# Nanobody edits against a forkhead-associated domain protein

The target is a forkhead-associated domain protein from Aquihabitans daechungensis.

Target sequence: MEVAVAAVIGRSPDCDVSLGDTYLSSRHARVALDEGELTLEDLGSTNGTYVNEQMITGRVHLERGDVVQVGGVLFEVVR

Starting nanobody, numbered sequentially rather than by an antibody scheme: DVQLVESGGGLVQPGGSLRLSCAASGRTISSYPMGWFRQAPGKAREFVVAIFSRGRTKDAVSLEGRFTISRDNAKNTVYLQINSLRPEDTAVYYCASPEGVRLVPISDEEDYDYWGQGTLVTVSS

A model of the two together, with the target as the first chain:
């Protein structure tokens, strides 16, 4: 998944990244690229959004190698 | 210039074990996620197990923990240990790595760009 400005991850087909995972909320999380820095924000999901197995609150900074969990889907931040 | 070469496949008895290797060049394996997939005859290729760049692993729940990924960073090689082999494990096993987009879901083959040629594992019935 490449993020140019921002992308919403969720189960809804209207999301920029639409996935069929059972544990995803309709609009689960938002990833944004702000001044070359990736950020992640939970959008009020039922099951939470995690970075390196810790549930996030508010907007957090992502670093290369971080493991992001959105519902049942695991992502790695590669660059 | 990224190349992945699997080896170690062969004919094994049910209940046996096998270790597959994936030698990588053109890329340092500890800096990227690495995954194993398999394709049984007549079936879609499916996720088996992956290792994240920092060493965390994730396996396919349906495989009941019989498949373990590890790596040797000095040899730039990833391993797949397959235990308690069953006839349904007969497949071509592939090693894969992504191109390096910003976020990579590690269980979806569509997000992996570099693939080895595969190594055949046959479990006798």
């Amino acid at each position: 998944m490449e993020v140019a400005v921002a992308a919403v991850i969720g189960r809804s087909p209207d999301c920029d990244v639409s996935l069929g995972d059972t544990y995803l909320s309709s609009r689960h999380a938002r990833v944004a690229l702000d001044e070359g820095e990736l950020t992640l924000e939970d959008l009020g999901s039922t099951n939470g959004t995690y970075v390196n197995e810790q549930m996030i609150t508010g907007r957090v900074h992502l670093e290369r190698g971080d493991v992001v969990q959105v519902g049942g889907v695991l992502f790695e931040v590669v660059r | 210039d990224v190349q992945l070469v699997e080896s170690g496949g062969g004919l094994v008895q049910p209940g046996g074990s096998l270790r597959l290797s994936c030698a990588a060049s053109g890329r340092t394996i500890s800096s990227y996620p690495m995954g194993w997939f398999r394709q049984a005859p007549g079936k879609a290729r499916e996720f088996v197990v992956a290792i994240f760049s920092r060493g965390r692993t994730k396996d396919a729940v349906s495989l009941e923990g019989r498949f373990t990924i590890s790596r040797d960073n000095a040899k730039n090689t990833v391993y797949l240990q397959i235990n308690s082999l069953r006839p349904e494990d007969t497949a071509v096993y592939y090693c894969a790595s992504p191109e390096g987009v910003r976020l990579v879901p590690i269980s979806d083959e569509e997000d992996y760009d570099y693939w080895g040629q595969g190594t055949l594992v046959t479990v006798s019935s």

Every structure here, and every gain or loss described, is computed rather than measured.

## CDR3 and the neighbouring loops

Trial 1. How does L103A, in CDR3, compare with the starting design?

Result: It ranks lower. L103 lies against the target's M1, F75 and V77 and shares a backbone hydrogen bond with M1. The variant has no reliable pose, but alanine is probably too small for this hydrophobic patch.

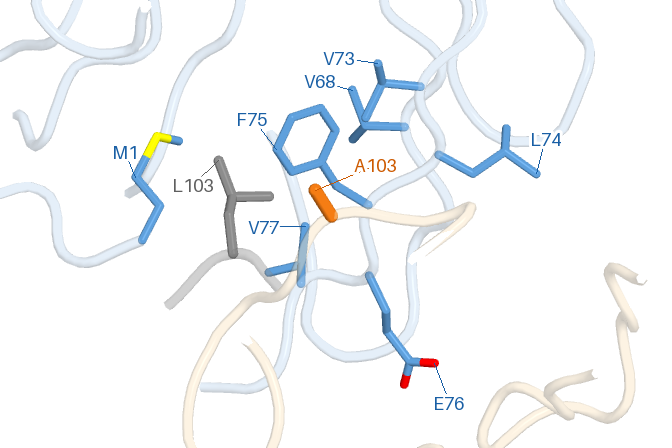
L103A is overlaid on the earlier pose near target M1, F75 and V77, with the old side chain gray, the new one orange and target residues blue. The close-ups each come from a single predicted structure, whose polar contacts are dashed; the discussion ignores those that don't recur across predictions.

Trial 2. What do Y32L in CDR1 and G100N in CDR3 do together?

Result: They are predicted to diminish binding. Y32 touches target V78, and G100's backbone hydrogen-bonds to target R79. The variant's placement is uncertain, and either edit could be responsible.

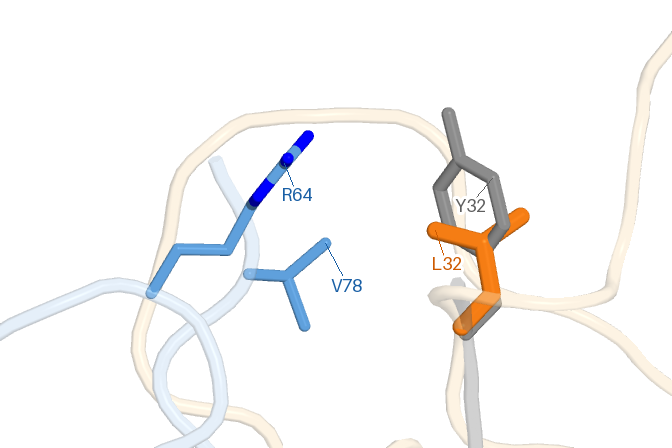
Y32L is shown with target R64 and V78.

Trial 3. How does S53L, in CDR2, fare?

Result: The variant is expected to be a weaker binder. S53 hydrogen-bonds to target E76 through both backbone and side chain. No clear pose emerges, but losing the hydroxyl beside a carboxylate is a likely cost.

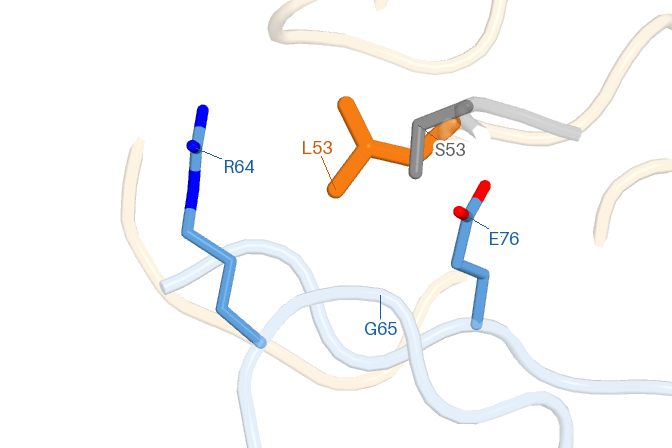
S53L appears beside target R64, G65 and E76.

Trial 4. What about R54F in CDR2 with L103M?

Result: The pair ranks lower. R54 forms a salt bridge with target D66, which phenylalanine cannot do, while methionine reshapes the side chain facing target F75 and V77. The pose is unresolved, and the two effects cannot be separated.

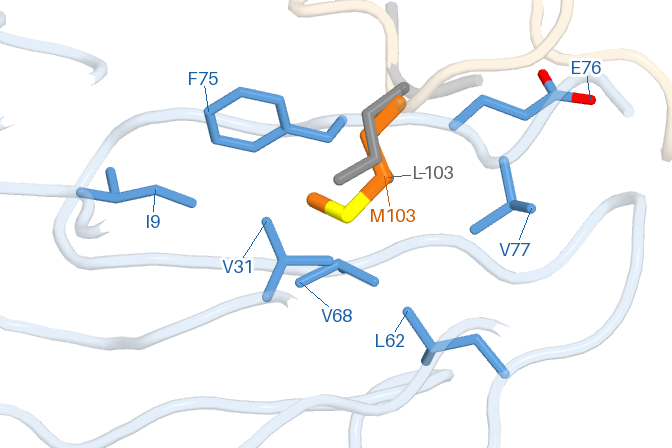
L103M is drawn among target V31, V68, F75 and V77.

Trial 5. What happens with L103I?

Result: Predicted binding diminishes, with no dependable pose. Isoleucine matches leucine in size but branches nearer the backbone, so shape seems to matter against the target's M1, F75 and V77.

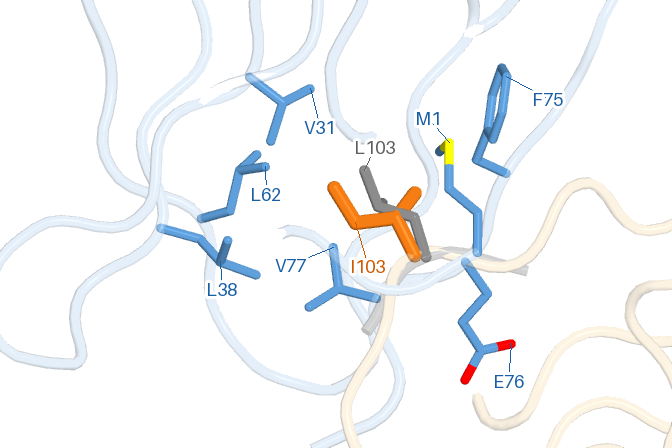
L103I is shown with target M1, F75 and V77.

Trial 6. Where does V104Y, in CDR3, rank?

Result: It ranks lower. V104 pairs its backbone with target E76 and rests on target V78. A bulky ring may disturb that pairing, though the variant cannot be placed well enough to tell.

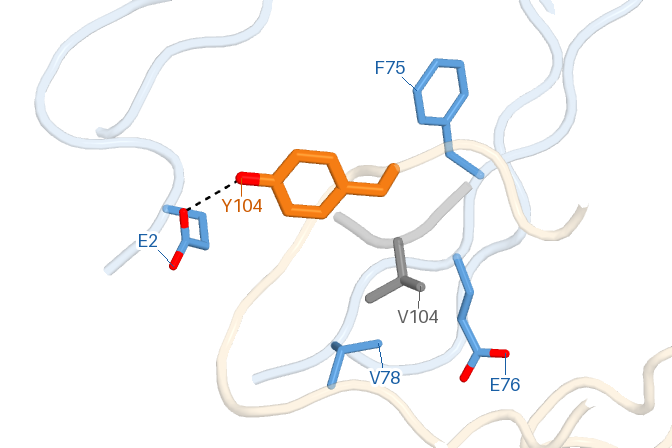
V104Y sits near target E76 and V78.

## CDR2 side chains and the CDR3 strand

Trial 7. What is the effect of R56K, in CDR2?

Result: A weaker binder is expected. R56 makes a salt bridge with target E53. Lysine keeps the charge, so arginine's reach or broader hydrogen-bonding group may matter, although no trustworthy pose confirms this.

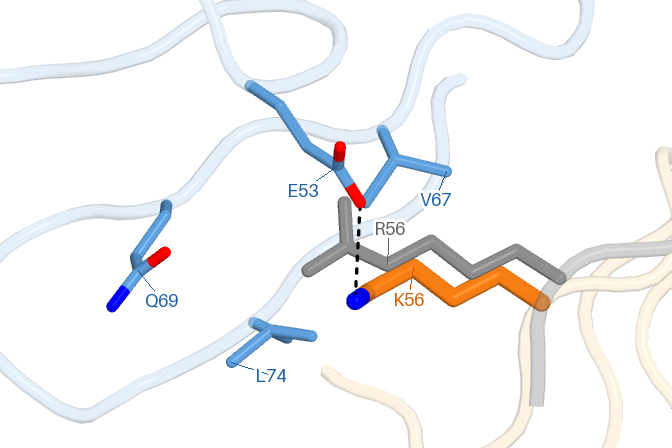
R56K is shown with target E53, V67 and Q69.

Trial 8. How do F52S in CDR2 and I106L in CDR3 fare?

Result: Together they rank lower. F52 covers target V67, L74 and E76, while I106 touches target L74 and pairs with its backbone. Both edits alter side chains around L74, but the pose is uncertain and neither is tested alone.

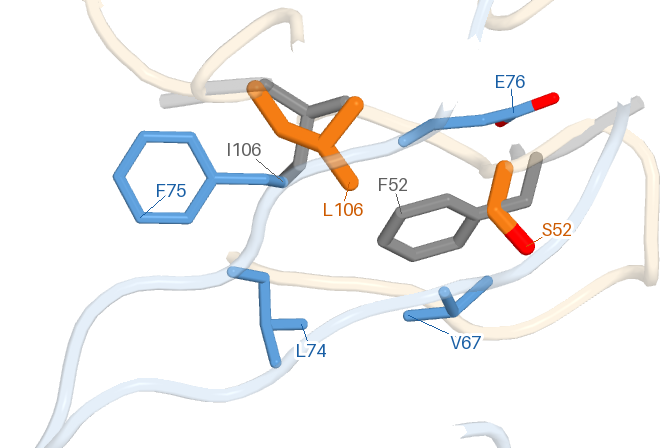
F52S and I106L appear with target V67, L74 and E76.

Trial 9. What follows from V101I and V104I, both in CDR3?

Result: They are predicted to diminish binding. V101 only grazes target M1, V78 and R79, whereas V104 sits on V78. Each gains just one carbon, and without a settled pose the contacts do not explain the loss.

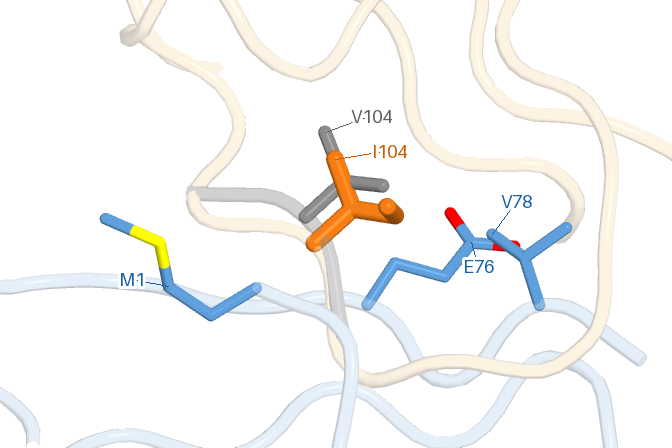
V104I is drawn beside target M1, E76 and V78.

Trial 10. And P33N in CDR1 with V104L?

Result: This variant ranks lower, so the starting design remains the current lead. P33 rests on target E76 and V78, the residues V104 also meets. Lost proline rigidity or crowding at 104 could contribute, but no firm pose emerges.

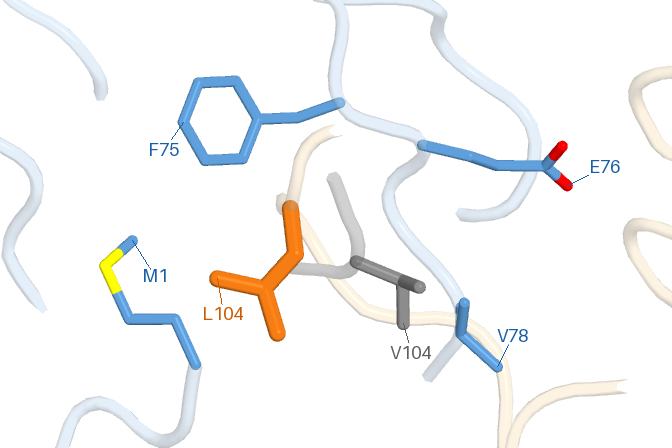
V104L is overlaid on the earlier pose near target E76 and V78.

## Binder positions 100–102 and CDR2

Trial 11. What does R102W, in CDR3, do?

Result: It is predicted to boost binding and becomes the current lead. R102 lies against target L33 and L38. Tryptophan keeps these contacts and the backbone hydrogen bond with target V78, and also reaches target E2, V3 and R79. An uncharged side chain probably suits this largely hydrophobic surface, even though binder Y32 loses touch with V78.

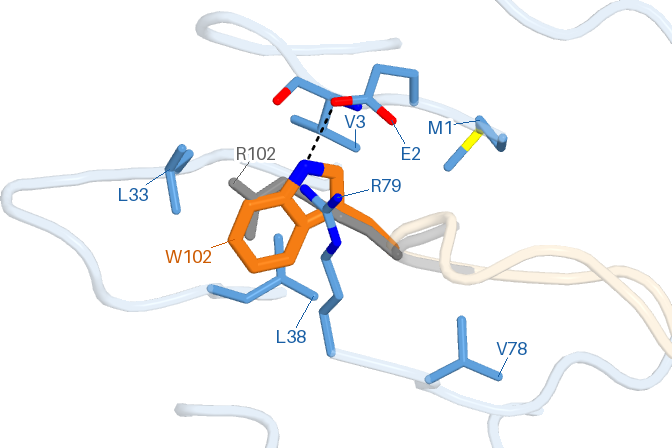
R102W is shown with target E2, V3, L33, L38 and R79.

Trial 12. How does R54I compare with the current lead?

Result: It ranks lower, and its placement is unclear. Isoleucine can reproduce neither R54's salt bridge with target D66 nor its hydrogen bond to the backbone of target R64, which likely explains the drop.

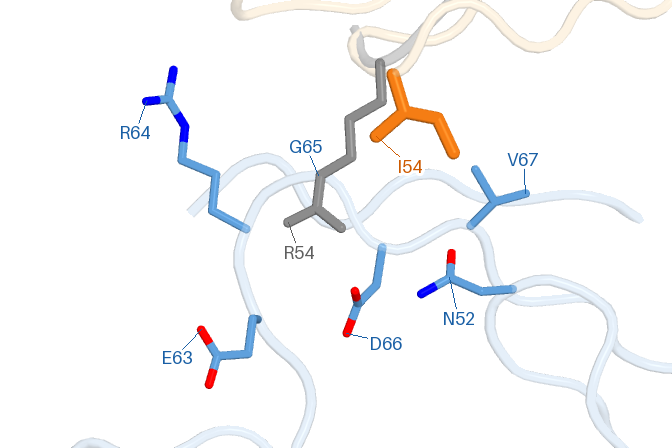
R54I appears near target R64, G65 and D66.

Trial 13. What comes of G100P with W102M?

Result: The variant is expected to be a much stronger binder, and both edits enter the current lead. G100 has only marginal contact by now, whereas P100's backbone hydrogen-bonds to target R79. M102 gives up contact with R79 but retains target E2, V3, L33 and L38, and pairs its backbone with target M1 as well as V78. Binder Y32 regains V78, and binder L103 reaches target V31.

Proline may steady the loop while flexible methionine settles into the surface, but neither can be credited alone.

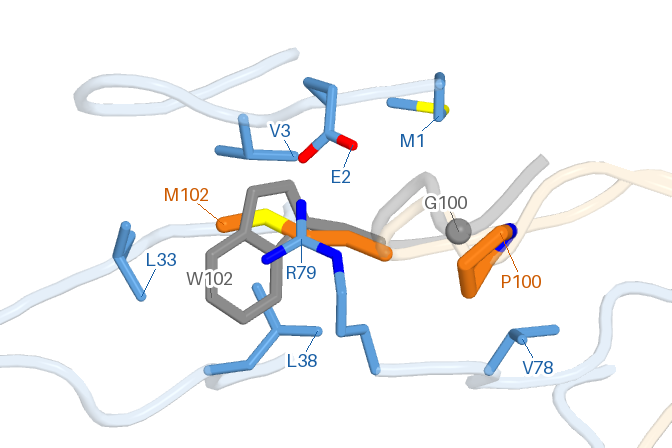
W102M and G100P are drawn with target M1, L33, L38, V78 and R79.

Trial 14. How do S53N and P100W fare?

Result: They rank far lower, with no credible pose. Asparagine may not reproduce serine's hydrogen bonding to target E76, and tryptophan replaces a compact, rigid residue beside target R79. Either could be costly.

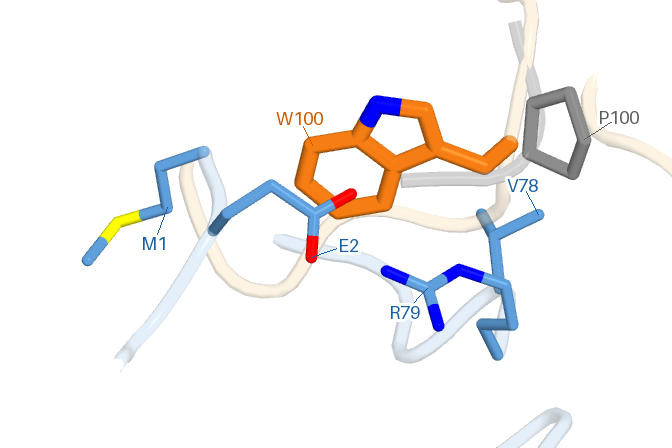
P100W is overlaid on the earlier pose near target V78 and R79.

Trial 15. What about F52Y with M102G?

Result: Predicted binding diminishes sharply. Tyrosine adds a hydroxyl to the ring facing target V67, L74 and E76, and glycine removes the side chain covering target L33 and L38. That removal is a plausible cause, but it is not isolated and the pose is indeterminate.

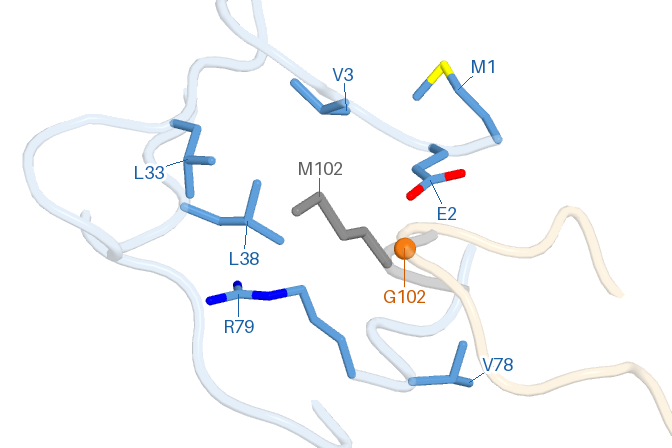
M102G is shown with target V3, L33 and L38.

## The target's strands and flanking loops

Trial 16. What happens with R54S and R56G?

Result: The pair ranks lower. R54's bonds to target R64 and D66 vanish, and S54 merely brushes target G65 and V67. R56 rests on target E53 and V67 in the current lead, while G56 makes no lasting contact. The short replacements apparently cannot reach this partly acidic surface.

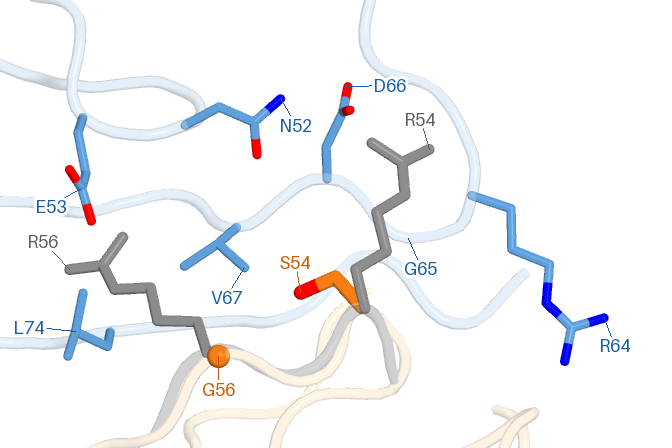
R54S and R56G appear with target E53, R64, D66 and V67.

Trial 17. How do P33K and R56L compare?

Result: A much weaker binder is expected. Lysine replaces the compact ring against target E76 and V78, and leucine removes a positive charge near target E53. The variant has no well-defined pose, and the cause could be either edit.

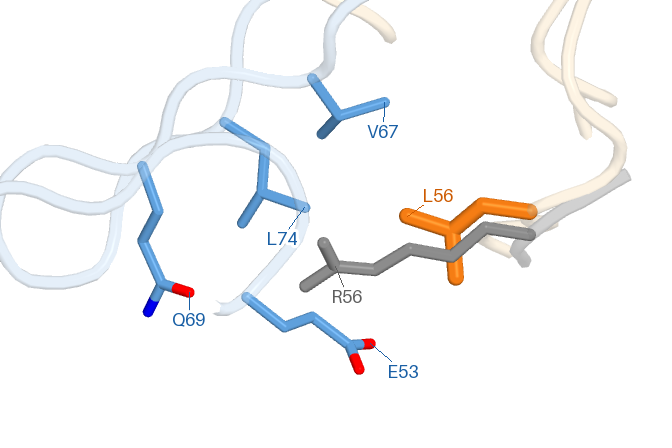
R56L is drawn near target E53, V67 and L74.

Trial 18. What do Y32W and L103I do together?

Result: They rank far lower. W32 still touches target V78, and I103 keeps target M1, F75 and V77 while trading V31 for V68. Binder M102 gains a backbone hydrogen bond with target R79 and loses target E2. These modest shifts do not explain so large a drop, though L103I also ranks lower alone.

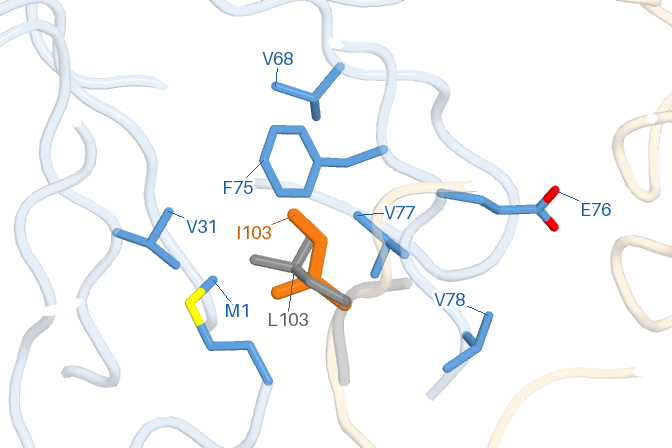
L103I is shown among target V31, V68, F75 and V77.

Trial 19. What is the effect of F52T with P105N in CDR3?

Result: They are predicted to boost binding greatly, and both join the current lead. T52 keeps target V67 but gives up L74 and E76, while N105 touches target F75 as proline does. Binder R56 now hydrogen-bonds to target Q69 and lies on L74, and binder K58 bonds to the backbone of target G72. Binder S31 loses a backbone hydrogen bond to target R64.

Removing the ring may let CDR2 settle closer, but the edits are not separated, and F52S ranks lower when paired with I106L.

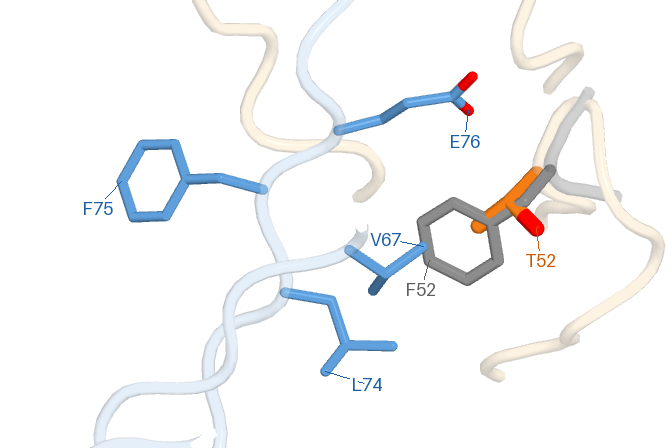
F52T appears with target V67, L74 and E76.

## What the target wants from a binder

The best design carries F52T, G100P, R102M and P105N. It ranks far higher than the start, and its interface is predicted with confidence.

Final sequence: DVQLVESGGGLVQPGGSLRLSCAASGRTISSYPMGWFRQAPGKAREFVVAITSRGRTKDAVSLEGRFTISRDNAKNTVYLQINSLRPEDTAVYYCASPEPVMLVNISDEEDYDYWGQGTLVTVSS

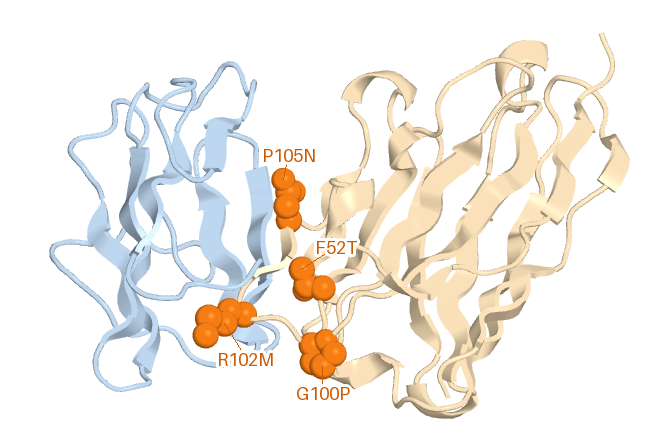
The final complex shows the target in pale blue, the binder in pale orange and the changed side chains as orange spheres.

The predictions favor a CDR3 that runs along the target like an added strand, with binder positions 100–104 and 106 making backbone hydrogen bonds to target M1, L74, E76, V78 and R79. Its side chains are best hydrophobic and closely fitted: methionine or tryptophan at 102 over target L33 and L38, leucine at 103 against target F75 and V77, and valine at 104 on target V78. Proline at 100 is favored together with M102.

In CDR2, they favor polar partners: S53 for target E76, R54 for target D66, and R56 for target E53 and Q69. Threonine at 52 is favored together with N105. In CDR1, Y32 and P33 cover target V78, and their replacements, tested only in pairs, all rank lower.

The predictions argue against hydrophobic residues at 53 or 54, shrinking or rebranching L103, and enlarging V104. Even conservative edits such as R56K and L103I are expected to weaken binding, so matching charge or size alone appears insufficient.